Student: The target is an MGMT family protein from the PVC group: MLSGTVSHKPTAFQARVYAAVRLIPRGRVTTYKLVAQYLGCRSWRAVGQALKHNPYAFTRLAAVRRQGLVPVPCHRVIATDGTLGGFEGRRGGAALKRKRALLAAEGVRFQQGRLVDPAGLYSFTV

The starting nanobody is: QVQLVETGGGLVQPGGSLRLSCTASGFTVNDAYPTWYRQAPGKQRELVAVIYAGTDSTNYTDSVRGRFTISRDNTKNMVYLQMNSLKPEDTAVYYCNVYPPTSWGQGTQVTVSS

Folding the sequences together gives this model.
Amino acid sequence: MLSGTVSHKPTAFQARVYAAVRLIPRGRVTTYKLVAQYLGCRSWRAVGQALKHNPYAFTRLAAVRRQGLVPVPCHRVIATDGTLGGFEGRRGGAALKRKRALLAAEGVRFQQGRLVDPAGLYSFTV
Amino acid sequence: QVQLVETGGGLVQPGGSLRLSCTASGFTVNDAYPTWYRQAPGKQRELVAVIYAGTDSTNYTDSVRGRFTISRDNTKNMVYLQMNSLKPEDTAVYYCNVYPPTSWGQGTQVTVSS
């Protein structure tokens, strides 16, 4: 791995996770468990790790678009219990404030740390 | 397939109480977000109460907080809504649902009137 720069292609698994997450519409959220279920994967922790390393995040939207790449809305993936979970490899602080802000801009509300309206959950149905 | 049947509605005077029940089949209640919604004439369906999946944590819309209580019985696969201190503005068809929203049941009518 080159020091000072990260230049890598996603693994096959990471690519599948990113493709699934791109399906989540603006204004909706899903859970790590549902992404794993959609992929036929038993490990939603592995889904979380793939999203932790997401180089196409909305926090870098302008750079992603300048490169002709499709952004991956990892901020739309939350924990099963309705809490935000992690973001950018962190489970608190400024990172979670950014995740909440991205979701708020899309009309997704959290109260006392949990998703307000379960109708916003996206299930990857046909 | 998940099937939802709401019962327990009726006509009640202001200040009265009702207990709604929801029978859900095709899933385990503990693995889902049990919810109650309501729809008054001419209005959009709105969230009333939720239990978060895998927890005992709940939330309520502000207009019912302190008056309504959502609960569940995992052994009977039942979800309940205890409604106290009912007001005319609580008049609506009440629906239960689960995570993520499936086909709606027929609902149960609650009418609060003298």

Tutor: All effects on binding discussed here are estimated from computed structures, and none has been tested experimentally.

Student: Numbering sequentially along each chain, what happens with T to H at position 35 and Y to Q at position 99 of the binder?

Tutor: The pair is predicted to weaken binding greatly. In the starting design, our template, T35 in CDR1 rests against target P118, and Y99 in CDR3 against target L34 and L121. Polar replacements may suit these nonpolar partners poorly, but the mutant has no reliable pose to confirm that.

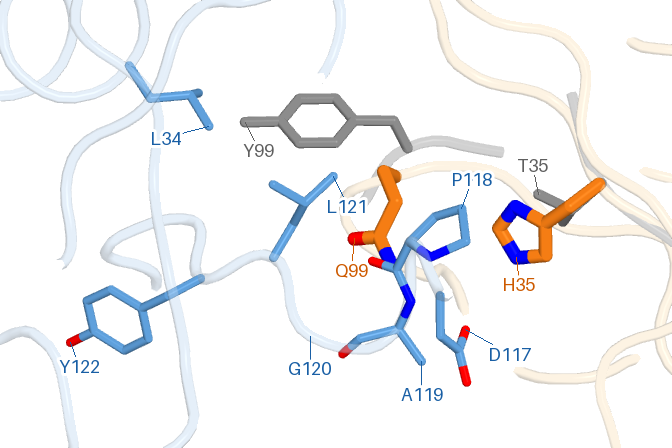
Y99Q and T35H are overlaid on the template pose near target L34, P118 and L121, with old side chains gray, new ones orange and target residues blue. Only one of the repeated predictions is pictured each time, with dashes for its possible hydrogen bonds; the discussion ignores those that don't recur across predictions.

Student: What about T to N at position 55, S to E at 57 and P to Y at 100?

Tutor: Together they are predicted to be highly deleterious. In CDR2, T55 touches target D81 and S57 hydrogen-bonds to target R114, while P100 in CDR3 meets target S123. Glutamate might seem a natural partner for R114, yet no dependable complex emerges, and any of the three edits could be responsible.

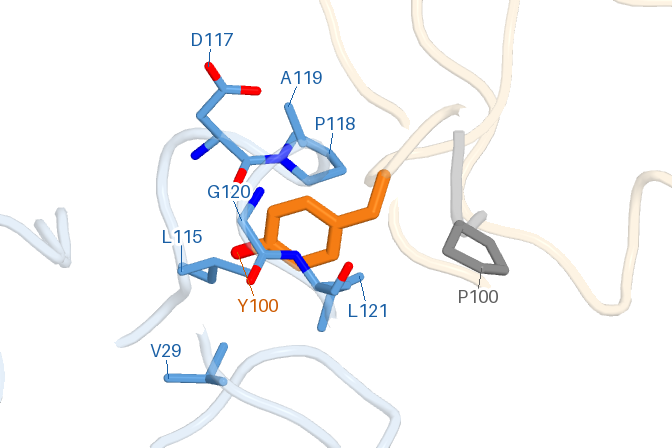
P100Y is overlaid on the template pose near target P118, A119 and L121.

Student: And T to E at position 55 with Y to V at 99?

Tutor: This is predicted to destabilize the complex severely, leaving its arrangement uncertain. Glutamate would bring a negative charge beside target D81, and valine has less reach than tyrosine toward target L34 and L121.

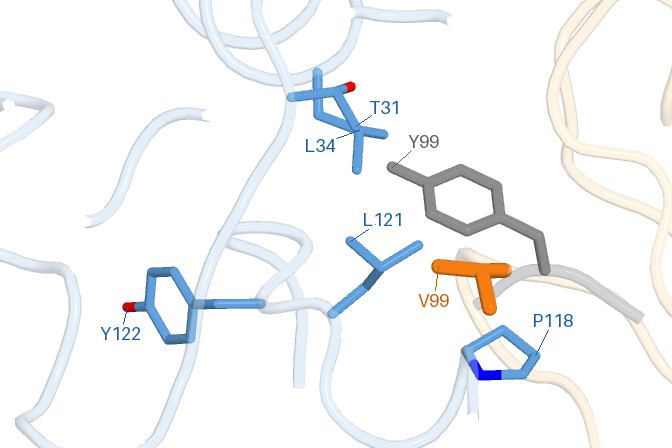
Y99V is shown with target L34, P118 and L121.

Student: How about D to V at position 31 and S to R at 57?

Tutor: These edits are predicted to strengthen binding, and the mutant becomes the template. D31 in CDR1 has no lasting contact, whereas V31 sits against K33 and L34 on a target helix, where it can cover leucine and the hydrocarbon part of lysine. R57 still leans on target R114, but gives up the hydrogen bond and puts two positive charges close together. Valine is the easier explanation, though neither edit is tried alone.

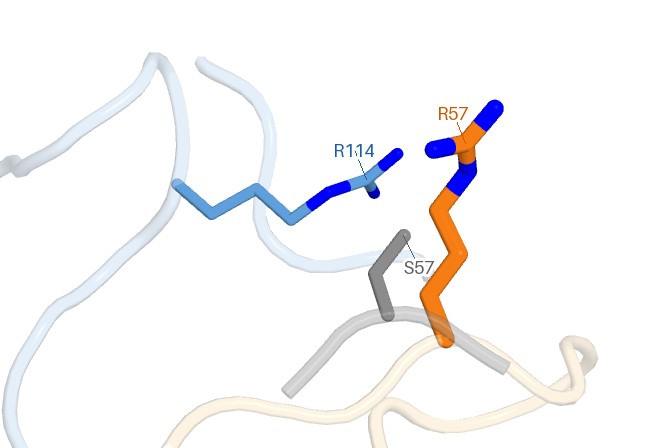
S57R is shown beside target R114.

Student: What comes of N to G at position 30 and T to R at 102?

Tutor: The combination is predicted to be very harmful, and the binder cannot be placed with confidence. N30 in CDR1 only grazes target T80, and T102 in CDR3 has no consistent partner, so the contacts do not explain this.

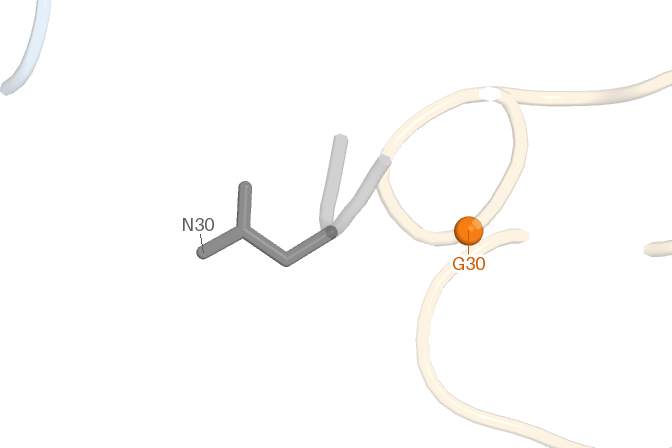
N30G is overlaid on the template pose, with no target residue close enough to be drawn.

Student: Take V to A at position 31 and V to F at 50.

Tutor: That is predicted to weaken binding. A31 loses valine's contacts with target K33 and L34, presumably because it is too short. In CDR2, F50 keeps valine's contact with target P118 and adds V116. Binder Y52 and T55 gain contacts with target G82 and D81, but framework Y37 loses its hydrogen bond to the target's A119 backbone, and binder A53 leaves target T80.

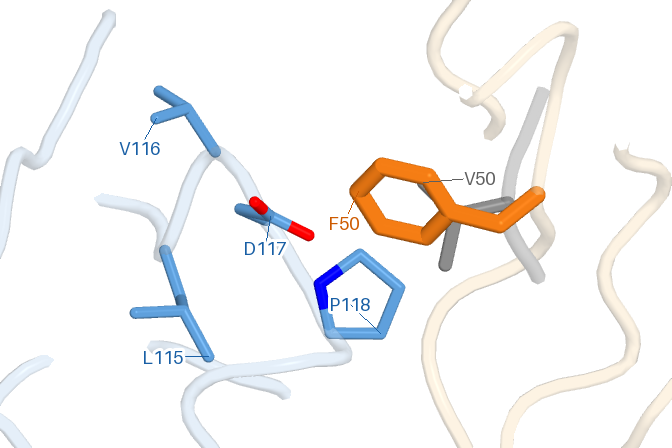
V50F is shown with target V116 and P118.

Student: Suppose we combine N to G at position 30, V to F at 50 and T to R at 102.

Tutor: The set is predicted to be severely damaging. F50 again spans target V116 and P118, while neither G30 nor R102 finds a steady partner. Binder V31 slips off target L34, and binder Y37 loses its hydrogen bonds to target D117 and A119. A wider contact at one position evidently does not guarantee a better interface.

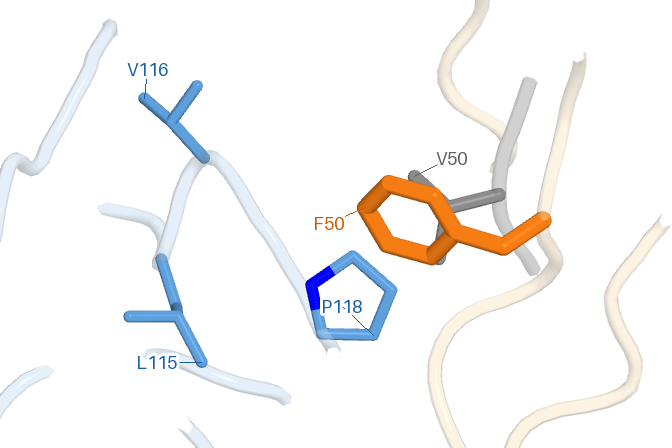
V50F is shown with target L115, V116 and P118.

Student: What of T to V at position 35, Y to Q at 99 and P to I at 100?

Tutor: A large destabilization of the complex is predicted, with no trustworthy pose. In this template, T35 touches target P118, Y99 touches P118 and A119, and P100 lies against target L34, L121 and S123. Removing proline's ring may loosen CDR3, although the other edits cloud that reading.

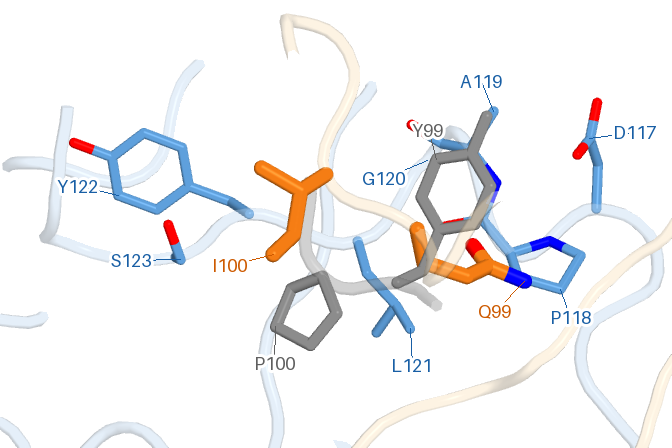
P100I and Y99Q are overlaid on the template pose near target P118, A119, L121 and S123.

Student: And Y to R at position 33 with R to I at 57?

Tutor: They are predicted to be strongly deleterious, and the pose is unresolved. Binder Y33 in CDR1 hydrogen-bonds to the target backbone at T80 and G82 while its ring meets P118 and L121. Flexible, charged arginine is unlikely to do both jobs. The second edit also replaces the side chain lying along target R114.

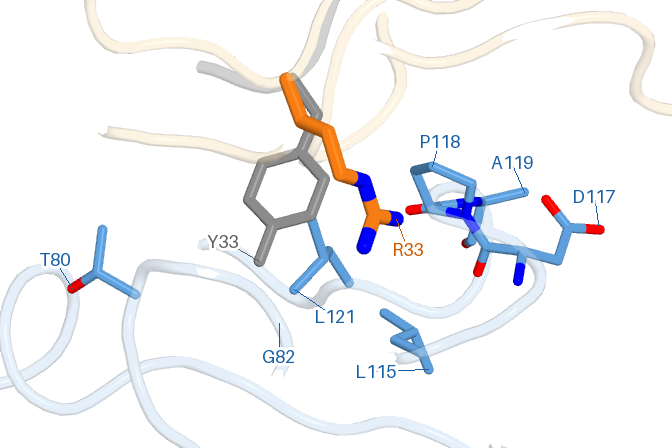
Y33R is overlaid on the template pose near target T80, G82, P118 and L121.

Student: How do T to D at position 28 and Y to S at 52 fare?

Tutor: They are predicted to weaken binding sharply, without yielding a credible complex. T28 in CDR1 only brushes target Q37, but Y52 in CDR2 fits against target D81 and R114 and hydrogen-bonds to the L115 backbone. Serine retains a hydroxyl but lacks the ring and its reach, making it the likelier cause.

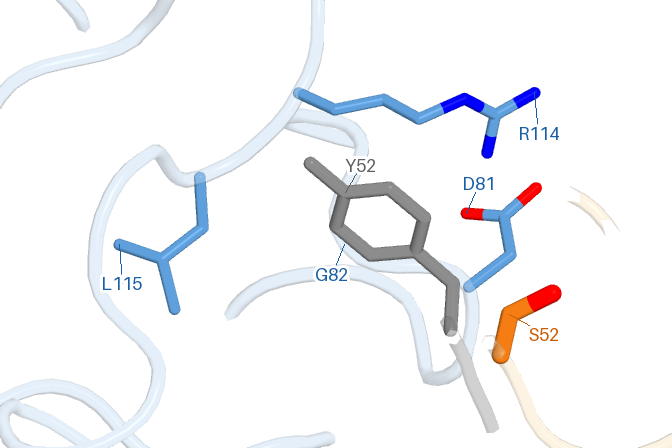
Y52S is overlaid on the template pose near target D81, G82, R114 and L115.

Student: Consider N to G at position 30, V to F at 50 and Y to A at 99.

Tutor: This trio is predicted to be advantageous, so all three enter the template. G30 skims target K33 and T80, F50 rests on target P118, and A99 keeps P118 while releasing A119. Binder Y52 gains target G82, and P100 gains target Y122. That comes despite binder Y33 leaving P118 and binder Y37 losing its hydrogen bonds to D117 and A119.

G30 and F50 also appear in the earlier mutant that has R102 and keeps Y99, so the difference lies at those two positions. Perhaps alanine makes room for the new phenylalanine near P118, or R102 is a liability, or both.

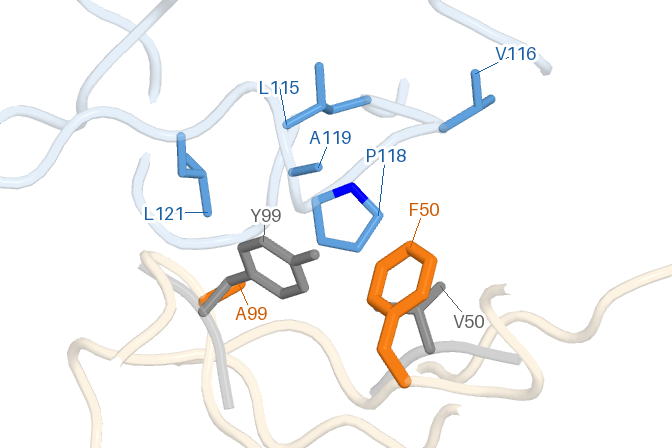
V50F and Y99A are shown with target V116, P118 and A119.

Student: What follows from Y to N at position 52, G to S at 54 and P to G at 100?

Tutor: The edits are predicted to be very damaging, and no convincing pose remains. G54 in CDR2 hardly meets target T80, but the others are heavily engaged: Y52 with target D81, G82, R114 and L115, and P100 with target L34, L121, Y122 and S123. Shrinking both probably strips away much of the contact surface.

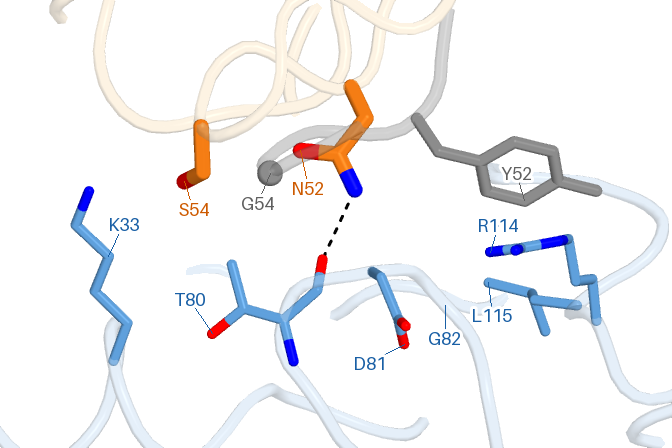
Y52N and G54S are shown with target T80, D81, G82, R114 and L115.

Student: And G to W at position 54, N to S at 59 and P to L at 101?

Tutor: These are predicted to be highly harmful. W54 makes fuller contact than glycine, reaching target K33 and T80. S59 loses a faint CDR2 contact with target V116, and in CDR3, L101 trades a light touch on target L121 for equally light ones on S123 and T125. The contacts do not account for so large a loss, though replacing glycine might strain the loop.

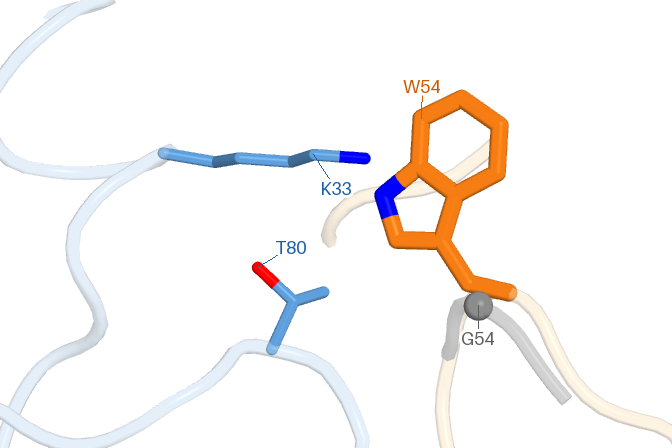
G54W is shown with target K33 and T80.

Student: What about T to V at position 35 and P to S at 101?

Tutor: The pair is predicted to stabilize the complex and is carried into the template. T35 has only marginal contact with target P118 by this stage, whereas V35 sits properly against it. Exchanging a hydroxyl for a methyl plausibly suits proline's nonpolar ring. S101 gives up a faint contact with target L121. V35 also appears in the poorly scoring mutant with Q99 and I100, so any benefit seems to depend on its surroundings.

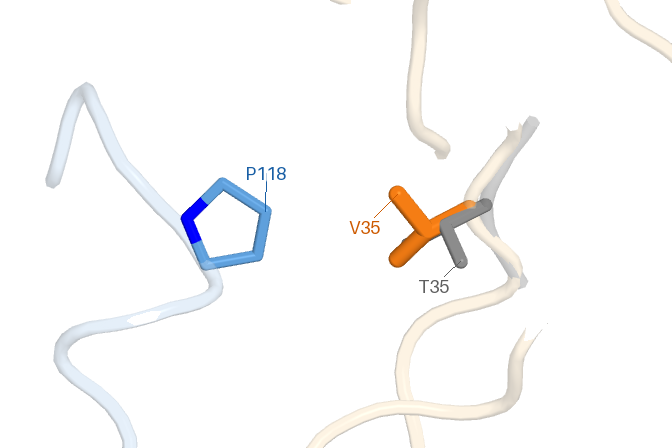
T35V is shown beside target P118.

Student: How does G to R at position 30 do with F to L at 50?

Tutor: Binding is predicted to weaken considerably. L50 keeps target P118 but loses V116, which phenylalanine reaches in this template. R30 only grazes target T80, no longer K33. Nearby, binder T28 loses a hydrogen bond to target Q37 and V31 loses target K33, suggesting that CDR1 is disturbed.

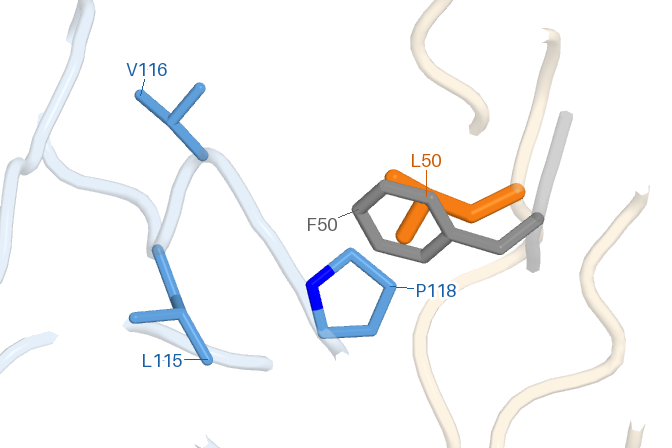
F50L is shown with target V116 and P118.

Student: And G to W at position 30 with F to D at 50?

Tutor: This mutant is predicted to be extremely deleterious and has no dependable placement. Aspartate would put a charge against nonpolar target V116 and P118, while tryptophan could crowd the spot where glycine just reaches target K33 and T80.

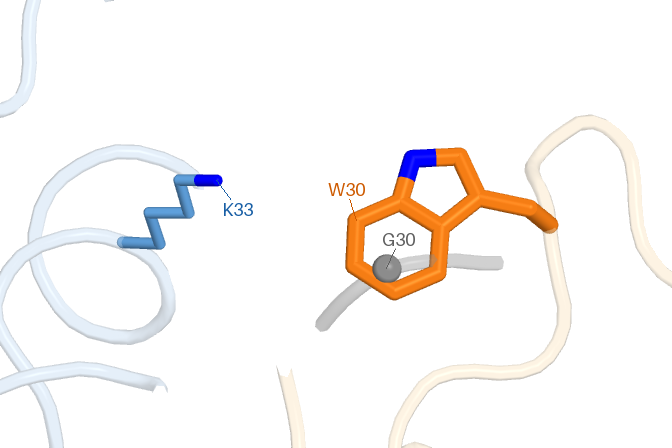
G30W is overlaid on the template pose near target K33.

Student: What happens with Y to F at position 33, F to Y at 50 and G to L at 54?

Tutor: They are predicted to destabilize the complex greatly, leaving the pose in doubt. F33 lacks the hydroxyl that can bond to the target backbone at T80 and G82. Y50 adds a hydroxyl to the ring lying on target V116 and P118, and L54 adds bulk near T80. Their effects cannot be separated.

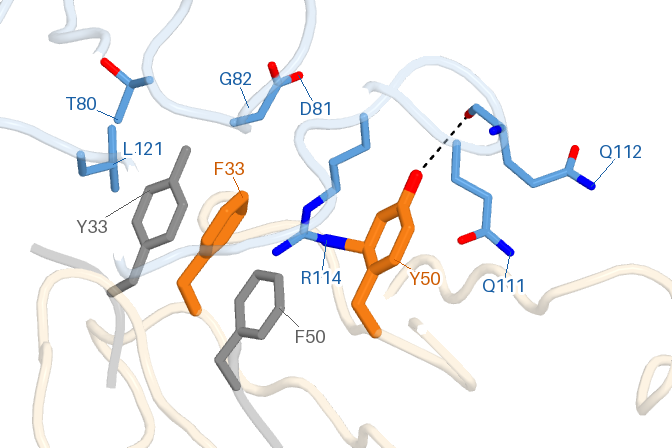
Y33F and F50Y are shown with target T80, G82, R114 and L121.

Student: What about V to I at position 31 with F to Y at 50?

Tutor: Conservative as they look, these edits are predicted to be very harmful, again without a reliable pose. Isoleucine may fit target K33 and L34 less neatly than valine, or tyrosine's hydroxyl may find no partner near target V116 and P118.

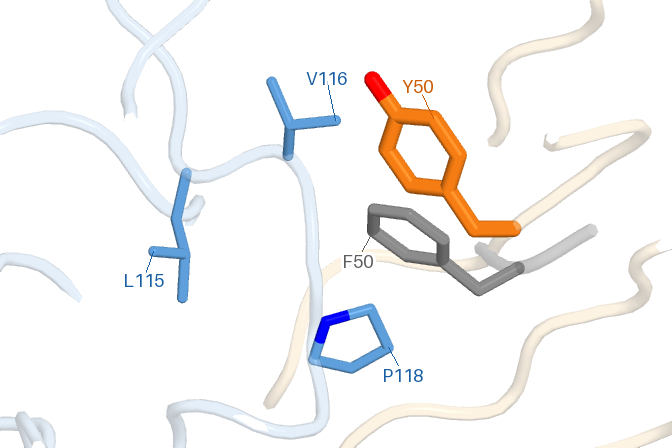
F50Y is shown with target L115, V116 and P118.

Student: And G to R at position 30 with V to M at 31?

Tutor: That is predicted to weaken binding. R30 has no stable contact, and M31 keeps target K33 but exchanges L34 for Q37. Binder T28 loses its hydrogen bond to Q37, as in the other R30 mutant. Methionine may be too long to settle where valine does.

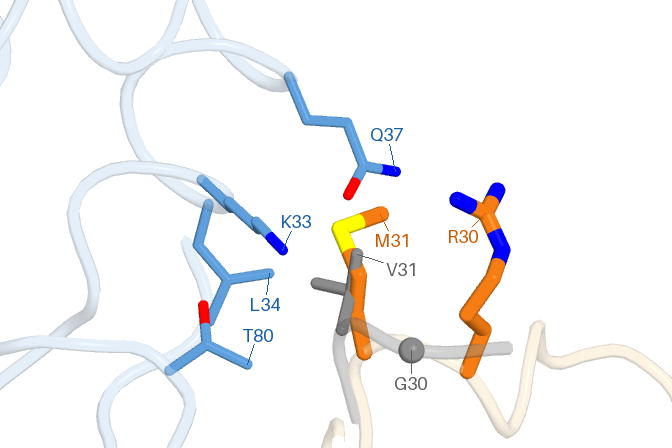
V31M and G30R are shown with target K33, L34, Q37 and T80.

Student: Which design comes out best, and what does this target want?

Tutor: The best is the template carrying G30, V31, V35, F50, R57, A99 and S101, which is predicted to bind far more strongly than the starting design, with a confidently modeled interface: QVQLVETGGGLVQPGGSLRLSCTASGFTVGVAYPVWYRQAPGKQRELVAFIYAGTDRTNYTDSVRGRFTISRDNTKNMVYLQMNSLKPEDTAVYYCNVAPSTSWGQGTQVTVSS

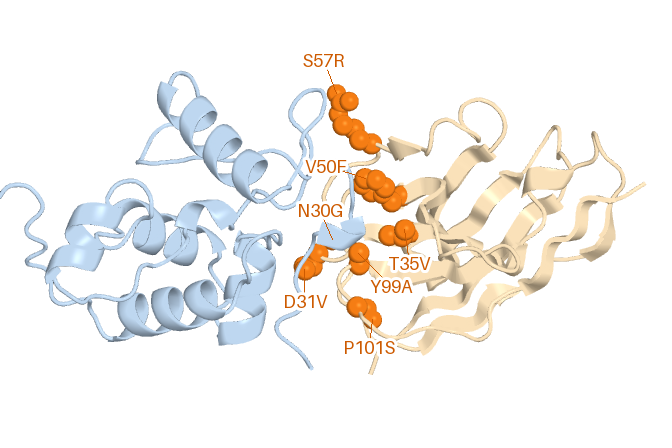
The final complex is shown with the target pale blue, the binder pale orange and the side chains that differ from the start as orange spheres.

Tutor: The predictions favor nonpolar cover for target P118, supplied by binder V35, framework L47 and F50, whose ring also reaches target V116. They favor tyrosines at binder positions 33 and 52, combining ring contacts with hydrogen bonds to the backbone of the target's loops, and proline at 100 against target L34 and L121 through S123. At the target helix, they favor compact valine at binder position 31 against K33 and L34, with binder T28 bonding to Q37. Glycine at 30 and alanine at 99 suit this combination, and R57 is accommodated despite its like-charged target neighbor, R114.

They disfavor mutants that put polar groups at position 50, add long or bulky side chains at 30 or 54, introduce arginine at 102, or replace V31, Y33, Y52 or P100. Since every mutant combines edits, these preferences for individual positions remain inferences.